# Substitutions in a nanobody against a phage connector protein

Our target is the phage gp6-like head-tail connector protein from Streptosporangiales.

The target sequence: MADTITAIVNADEVAVRAGLPLPLDATARAVIEEAIEDAYAEAAAHLRRPPLPETFTQKGVRADGRGGWLLNYDPVVEVLKVEPETIASDPAWEYSPPRYTITYRAGLDPATDPRYGRVLARYLKWAAANSPLVRRLAQTVPGSRLIASVNIEGQGVSYENAATGQDAAGAPPTLASLDEWVRPIVYQAPDLGPHPIETGMAWQF

The starting nanobody, numbered sequentially along its chain: EVQLVESGGGLVQAGGSLRLSCVASGITLSRHILAWYRQPPGNERDWVATITRREPVYADSVKGRFTVSRDNAKNTLYLQMNSLEPEDTATYYCWDFNGNIWGQGTLVTVSS

Predicted starting complex, target first:
């Protein structure tokens, strides 16, 4: 998981956006990496699917009747392993559909959608740089560039380069920047807890 | 009042082990980023280890010998120090990054 995220954004990129000096010491790197993980989790919740391909092992899987599998996560990138499950002998079970343990990769993939990859990376970098963790880090690091000027109207303080979000597109990205890739809503009550597909439960709706 | 209190320091022979504790009061350490630092006599404070919600990270000089952990039920951060060397002699401090709070330190002396 962490290695996949670092292929999209790393702690140094977040530090530069947040105005933190390089090189990062190990604690600063760990703080920023946790902030990136937090942003990733927010993206995952918003998308209702893995923001990057991840490997899952799902037990009790049945065939979908179309040559595929009833898997909890999409989009499916590849099926890595299919193992028949042992079922205790019982005459009543001779008509039960077979069950499988399947190891597979699923999630949105920047390799097949480079535009998604750029949007995701931009979001993660921005969200991490503006996170409470990184703001706290900036307050504890000597030589931070987070305060560029003092606005005296009402005693405001202007921050430069940190969370302002200056890039070629202009506006800071938000979770809404990912809306194009959000998993369509499956008809199910929204407040019953985690969506069964999102929790890895293969059999329940 | 918010406090971090270290304990478990003392005199130990090289090759020995100690476990340091850092108990918080007035603040809950659950989900906080926590670290151990040490200050050798006459030197600046050096980073030892940091624990997050992910894998802990360690300074190269202690990797494989020291283990950081936490017990949320006791609101306590631990540092298990094994295979101690004279160079590990220092006052050890715990730090709560989220609250920017330091403990007062516990002295560890490793004799030859």
């Amino acid at each position: 998981m962490a290695d996949t995220i670092t292929a999209i954004v790393n702690a140094d990129e977040v530090a530069v956006r947040a105005g933190l000096p390089l090189p990062l010491d190990a604690t600063a790197r760990a703080v920023i990496e946790e902030a990136i993980e937090d942003a990733y989790a927010e993206a995952a919740a918003h998308l209702r699917r893995p923001p990057l391909p991840e490997t899952f092992t799902q037990k009790g899987v049945r065939a979908d009747g179309r040559g595929g599998w009833l898997l909890n996560y999409d989009p499916v990138v590849e099926v890595l392993k299919v193992e028949p499950e042992t079922i205790a002998s019982d005459p009543a079970w001779e008509y039960s559909p077979p069950r499988y343990t399947i190891t597979y990769r699923a999630g949105l993939d920047p390799a097949t959608d480079p535009r998604y990859g750029r949007v995701l990376a931009r979001y993660l970098k921005w969200a991490a740089a503006n996170s409470p963790l990184v703001r706290r880090l900036a307050q504890t690091v000597p030589g931070s560039r987070l305060i560029a000027s003092v606005n005296i109207e009402g005693q405001g303080v202007s921050y430069e380069n940190a969370a302002t979000g200056q890039d070629a597109a202009g506006a800071p990205p938000t979770l809404a920047s990912l809306d194009e890739w959000v998993r369509p809503i499956v008809y199910q009550a929204p407040d019953l807890g985690p969506h069964p597909i999102e929790t890895g439960m293969a059999w329940q709706f | 009042e918010v406090q971090l209190v270290e304990s478990g320091g003392g005199l130990v022979q090289a090759g020995g082990s100690l476990r340091l504790s850092c108990v918080a009061s007035g603040i809950t350490l659950s989900r906080h980023i926590l670290a151990w630092y040490r200050q050798p006599p006459g030197n600046e404070r050096d980073w030892v280890a940091t624990i997050t919600r992910r894998e802990p990270v360690y300074a190269d000089s202690v990797k494989g010998r020291f283990t950081v952990s936490r017990d949320n039920a006791k609101n306590t951060l631990y540092l298990q120090m094994n295979s101690l060397e004279p160079e590990d002699t220092a006052t050890y401090y715990c730090w709560d990054f989220n609250g920017n709070i330091w403990g007062q330190g516990t002295l560890v002396t490793v004799s030859s």

Every structure and outcome here is computed, and none is measured experimentally.

## 1. P56T

We begin in the binder's CDR2, where Pro56 has no lasting target contact. The predicted verdict on P56T is improved binding. Threonine makes no lasting contact either, but binder Thr50 and Thr52 now rest against target Thr27 and Ala30, respectively. Perhaps removing the rigid proline lets the loop settle. This becomes our working design.

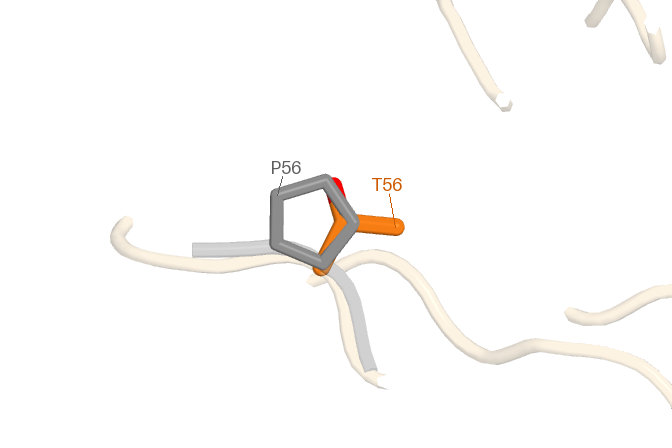
P56T, with the old binder overlaid on the new pose, old side chain gray and new orange; target residues, blue in close-ups, are too distant to draw. Throughout, dashed lines are the polar contacts of just the one model drawn; the text follows the consensus of the predictions, so the two can differ.

## 2. E55R

Next door, Glu55 sits near the like charge of target Glu33. With E55R, predicted binding goes up. The pose shifts, and arginine forms salt bridges with target Glu33 and Glu37, probably turning repulsion into attraction. We carry it forward.

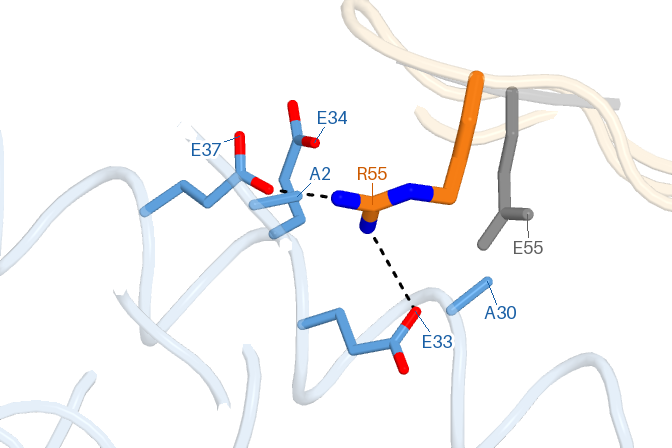
E55R beside target Ala30, Glu33, Glu34 and Glu37.

## 3. T52L + F97L + G99N

Thr52 touches target Ala30 and hydrogen-bonds to Glu34. In CDR3, Phe97 lies against target Val31, Arg136 and Leu137, while Gly99 has no steady partner. If we introduce all three substitutions, binding is expected to stay about the same. Leu52 trades the hydrogen bond for contact with target Val31, Leu97 lets go of that valine, and Asn99 finds no partner. Gains and losses may cancel, and we keep the working design.

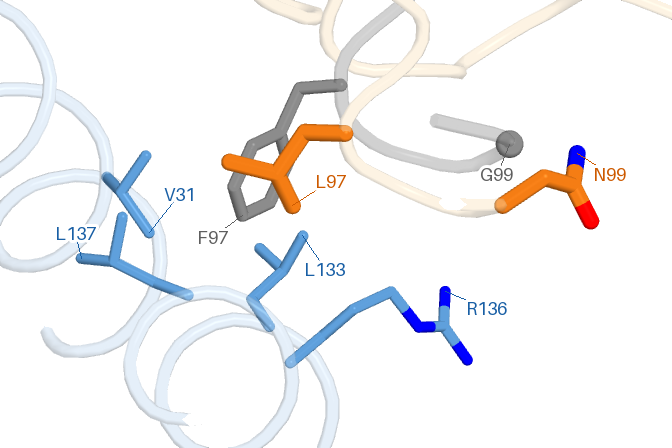
F97L and G99N, with target Val31, Leu133, Arg136 and Leu137.

## 4. I33Y

In CDR1, Ile33 nestles against target Val31, Glu34 and Leu133. The computed verdict on I33Y is reduced binding. Tyrosine keeps those partners and even hydrogen-bonds to Glu34, but binder Thr52 and Arg54 each lose some packing. The ring may be crowding its neighbors, so isoleucine stays.

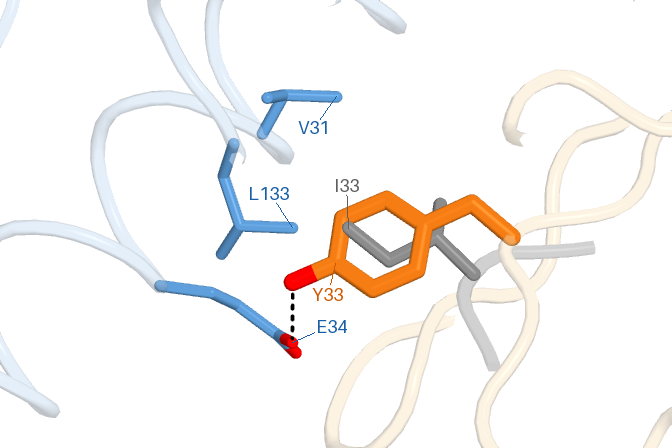
I33Y beside target Val31, Glu34 and Leu133.

## 5. R55H + V57D + F97W

Arg55 pairs with target Glu33 and Glu37, Val57 grazes target Ala26 and Ala30, and Phe97 covers the patch around target Leu137. With this trio, predicted binding goes down. Trp97 reaches further, to target Thr27 and Leu133, and His55 hydrogen-bonds to target Met1 and Glu37, while Asp57 has no steady contact. But position 55's salt bridges disappear, as do hydrogen bonds from binder Trp47 and Thr50 to Thr27. Those losses may outweigh the gains, though we cannot blame one substitution. We keep none.

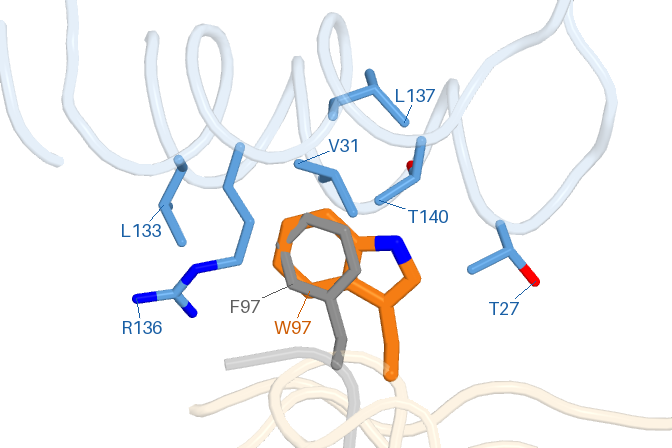
F97W among target Thr27, Val31, Leu133, Arg136, Leu137 and Thr140.

## 6. R31N

The binder's Arg31, in CDR1, makes no sustained target contact. If we introduce R31N, modelled binding stays about the same. Asparagine is equally unengaged, which probably explains the indifference. The working design stands.

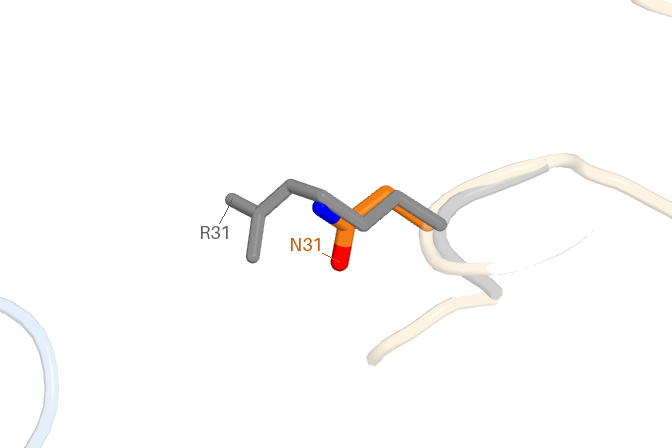
R31N, with no target residue near enough to draw.

## 7. F97K

Back to Phe97, whose ring meets target Val31, Arg136 and Leu137. The predicted verdict on F97K is greatly reduced binding. No reliable pose emerges, so we have no new contacts to read. A positive charge plausibly suits neither the greasy patch nor the target's arginine. We discard it.

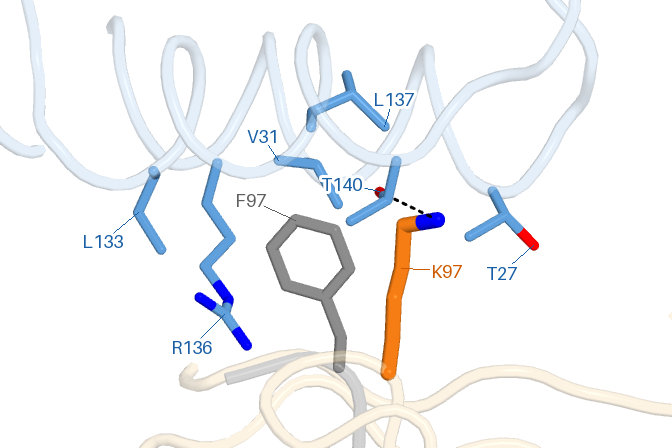
F97K with target Thr27, Val31, Leu133, Arg136, Leu137 and Thr140.

## 8. I33L

Now we swap Ile33, which touches target Val31, Glu34 and Leu133, for its isomer. With I33L, predicted binding falls sharply. Of those three partners, leucine retains only Val31. Isoleucine branches at the beta carbon and leucine one carbon further out, so shape seems to matter beyond hydrophobicity. Isoleucine stays.

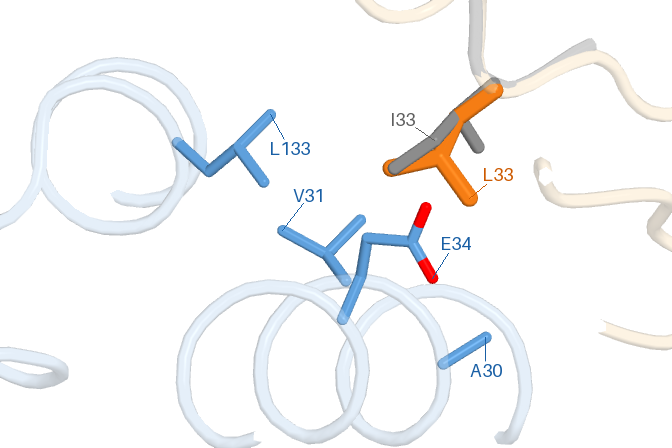
I33L beside target Ala30, Val31, Glu34 and Leu133.

## 9. T52R

Thr52, recall, touches target Ala30 and hydrogen-bonds to Glu34. If we introduce T52R, binding is expected to weaken greatly. Yet arginine forms salt bridges with target Glu33, Glu34 and Glu37. Meanwhile, binder Trp47 and Arg53 each lose a hydrogen bond, and Arg54 loses packing on Glu34. The long side chain may disturb neighbors already serving these acids. We keep threonine.

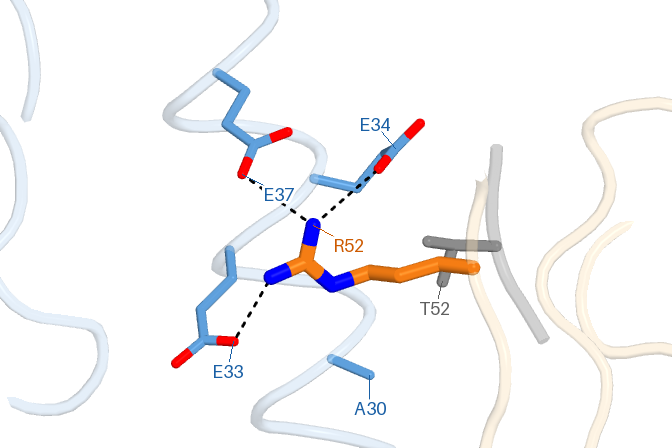
T52R beside target Ala30, Glu33, Glu34 and Glu37.

## 10. T52R + R54E + F97S

Thr52 and Phe97 start with their familiar contacts around target Glu34 and Leu137, and Arg54 pairs with target Glu34, Glu37 and Asp38. The computed verdict on this combination is greatly reduced binding, with no dependable pose. T52R was already costly alone; Glu54 probably adds repulsion, and serine offers little hydrophobic surface. We set it aside.

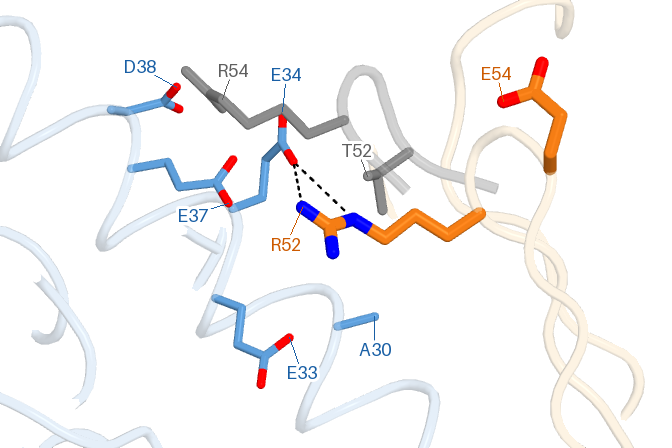
T52R and R54E with target Ala30, Glu33, Glu34, Glu37 and Asp38.

## 11. R54L + R55P + N98F

Arg54 and Arg55 together engage four target acids, while CDR3's Asn98 hydrogen-bonds through its backbone to target Arg136. With these substitutions, predicted binding drops steeply, and the binder cannot be placed with confidence. Losing two positive charges is a likely cause, though we cannot separate the three effects. The working design stands.

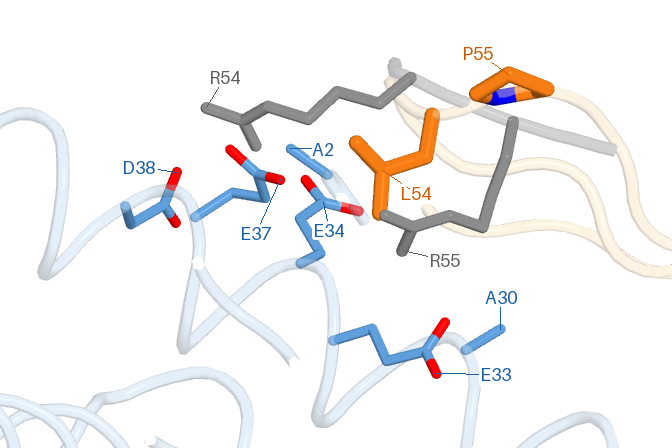
R54L and R55P with target Ala30, Glu33, Glu34, Glu37 and Asp38.

## 12. I33F + R55N + F97Q

Ile33 and Phe97 flank target Val31, and Arg55 pairs with target Glu33 and Glu37. If we introduce this set, modelled binding weakens greatly, again without a trustworthy pose. Bulk at 33, lost charge at 55 and polarity at 97 could each contribute. None goes forward.

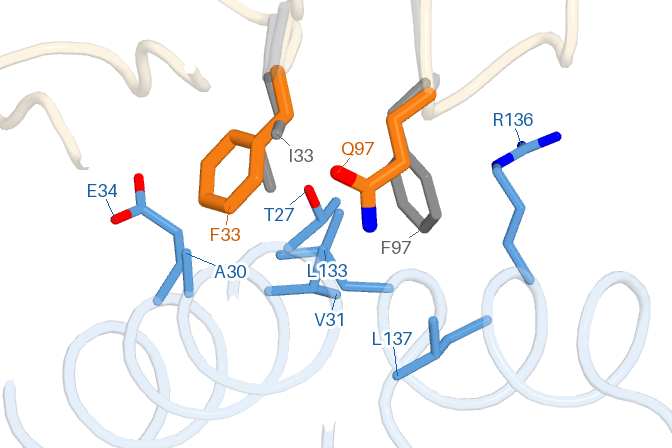
F97Q and I33F, overlaid on the earlier design's pose, with target residues including Val31, Glu34, Leu133 and Leu137.

## 13. I33V + F97L + G99N

Ile33 contacts target Val31, Glu34 and Leu133, Phe97 contacts target Val31, Arg136 and Leu137, and Gly99 has no steady partner. The predicted verdict on this trio is improved binding. Val33 keeps Val31 and Leu133, Leu97 keeps Arg136 and Leu137, and Asn99 remains unengaged. Binder Arg54 gains backbone hydrogen bonds with target Glu34.

Variant 3 shared two of these substitutions and those new bonds without a predicted gain, so the bonds alone don't explain this. Valine's compact, beta-branched shape may help, but keeping Thr52 could matter too. All three enter the working design.

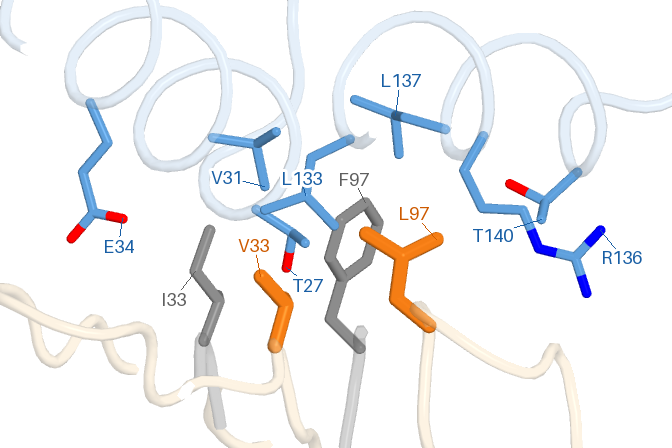
F97L and I33V with target residues including Val31, Leu133, Arg136 and Leu137.

## 14. R55P

Arg55 now lies against target Ala30 and Glu33, with salt bridges to Glu33 and Glu37. With R55P, predicted binding goes down sharply. Proline holds no lasting contact, and binder Arg54 loses its backbone hydrogen bonds with target Glu34 and its bridge to Asp38. We probably lose both charge and loop shape, so arginine stays.

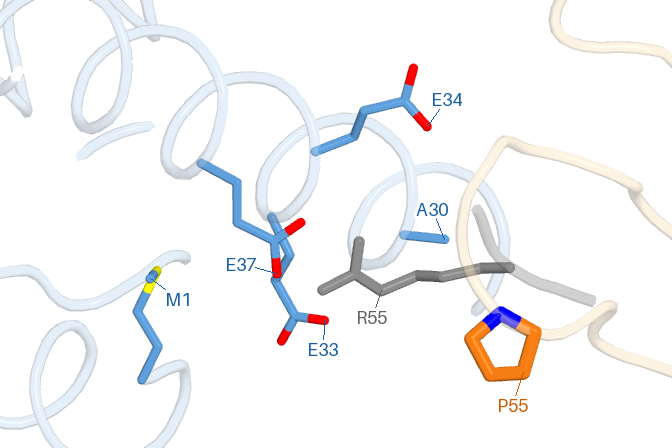
R55P with target Met1, Ala30, Glu33, Glu34 and Glu37.

## 15. R53L + R54Y + R55G

These three CDR2 arginines together pair with target Glu33, Glu34, Glu37 and Asp38. If we replace them all, binding is expected to weaken greatly. No convincing pose remains, presumably because the acidic helix has lost its countercharges. We keep the arginines.

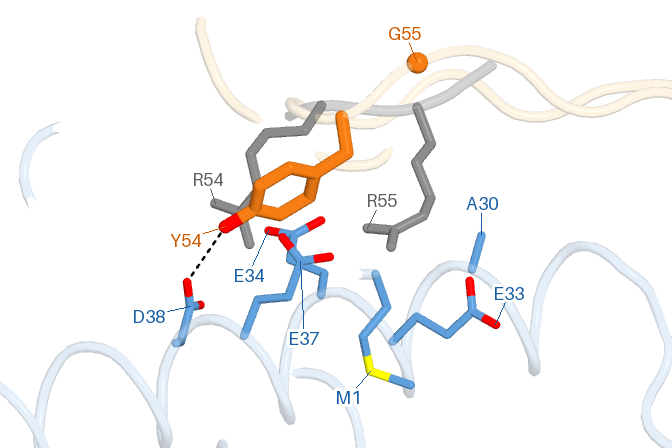
R54Y and R55G with target residues including Glu33, Glu34, Glu37 and Asp38.

## What this target wants

Our best design is variant 13, carrying I33V + E55R + P56T + F97L + G99N, with a confidently modelled interface and predicted binding far better than at the start.

Its sequence: EVQLVESGGGLVQAGGSLRLSCVASGITLSRHVLAWYRQPPGNERDWVATITRRRTVYADSVKGRFTVSRDNAKNTLYLQMNSLEPEDTATYYCWDLNNNIWGQGTLVTVSS

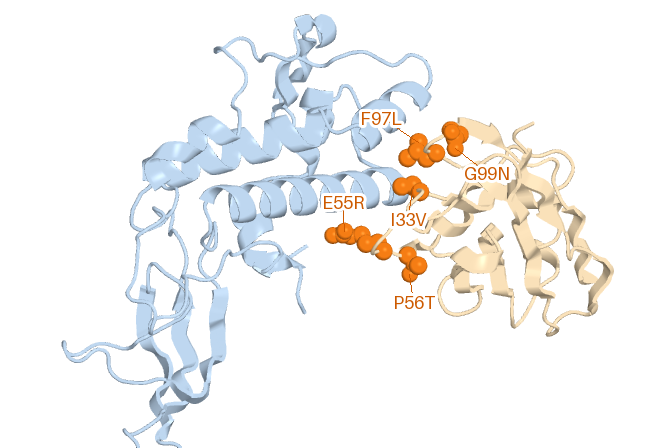
The final complex, target pale blue and binder pale orange, with side chains that differ from the start as orange spheres.

The predictions favor arginines at binder positions 53, 54 and 55, facing the target's acidic helix from Glu33 to Asp38. Beside them, they favor a small hydrogen-bonding threonine at 52 and threonine over proline at 56.

For the hydrophobic patch, they favor beta-branched valine or isoleucine at binder position 33, against target Val31 and Leu133, and leucine or phenylalanine at 97, against target Arg136 and Leu137. Binder Trp47 and Thr50 hydrogen-bond to target Thr27, and Asn98's backbone to target Arg136, though none is tested alone.

The predictions argue against leucine or aromatic rings at 33, lysine and probably other polar residues at 97, arginine at 52, and stripping positive charge from 53 to 55. Extra contacts appear to help only when the surrounding fit survives.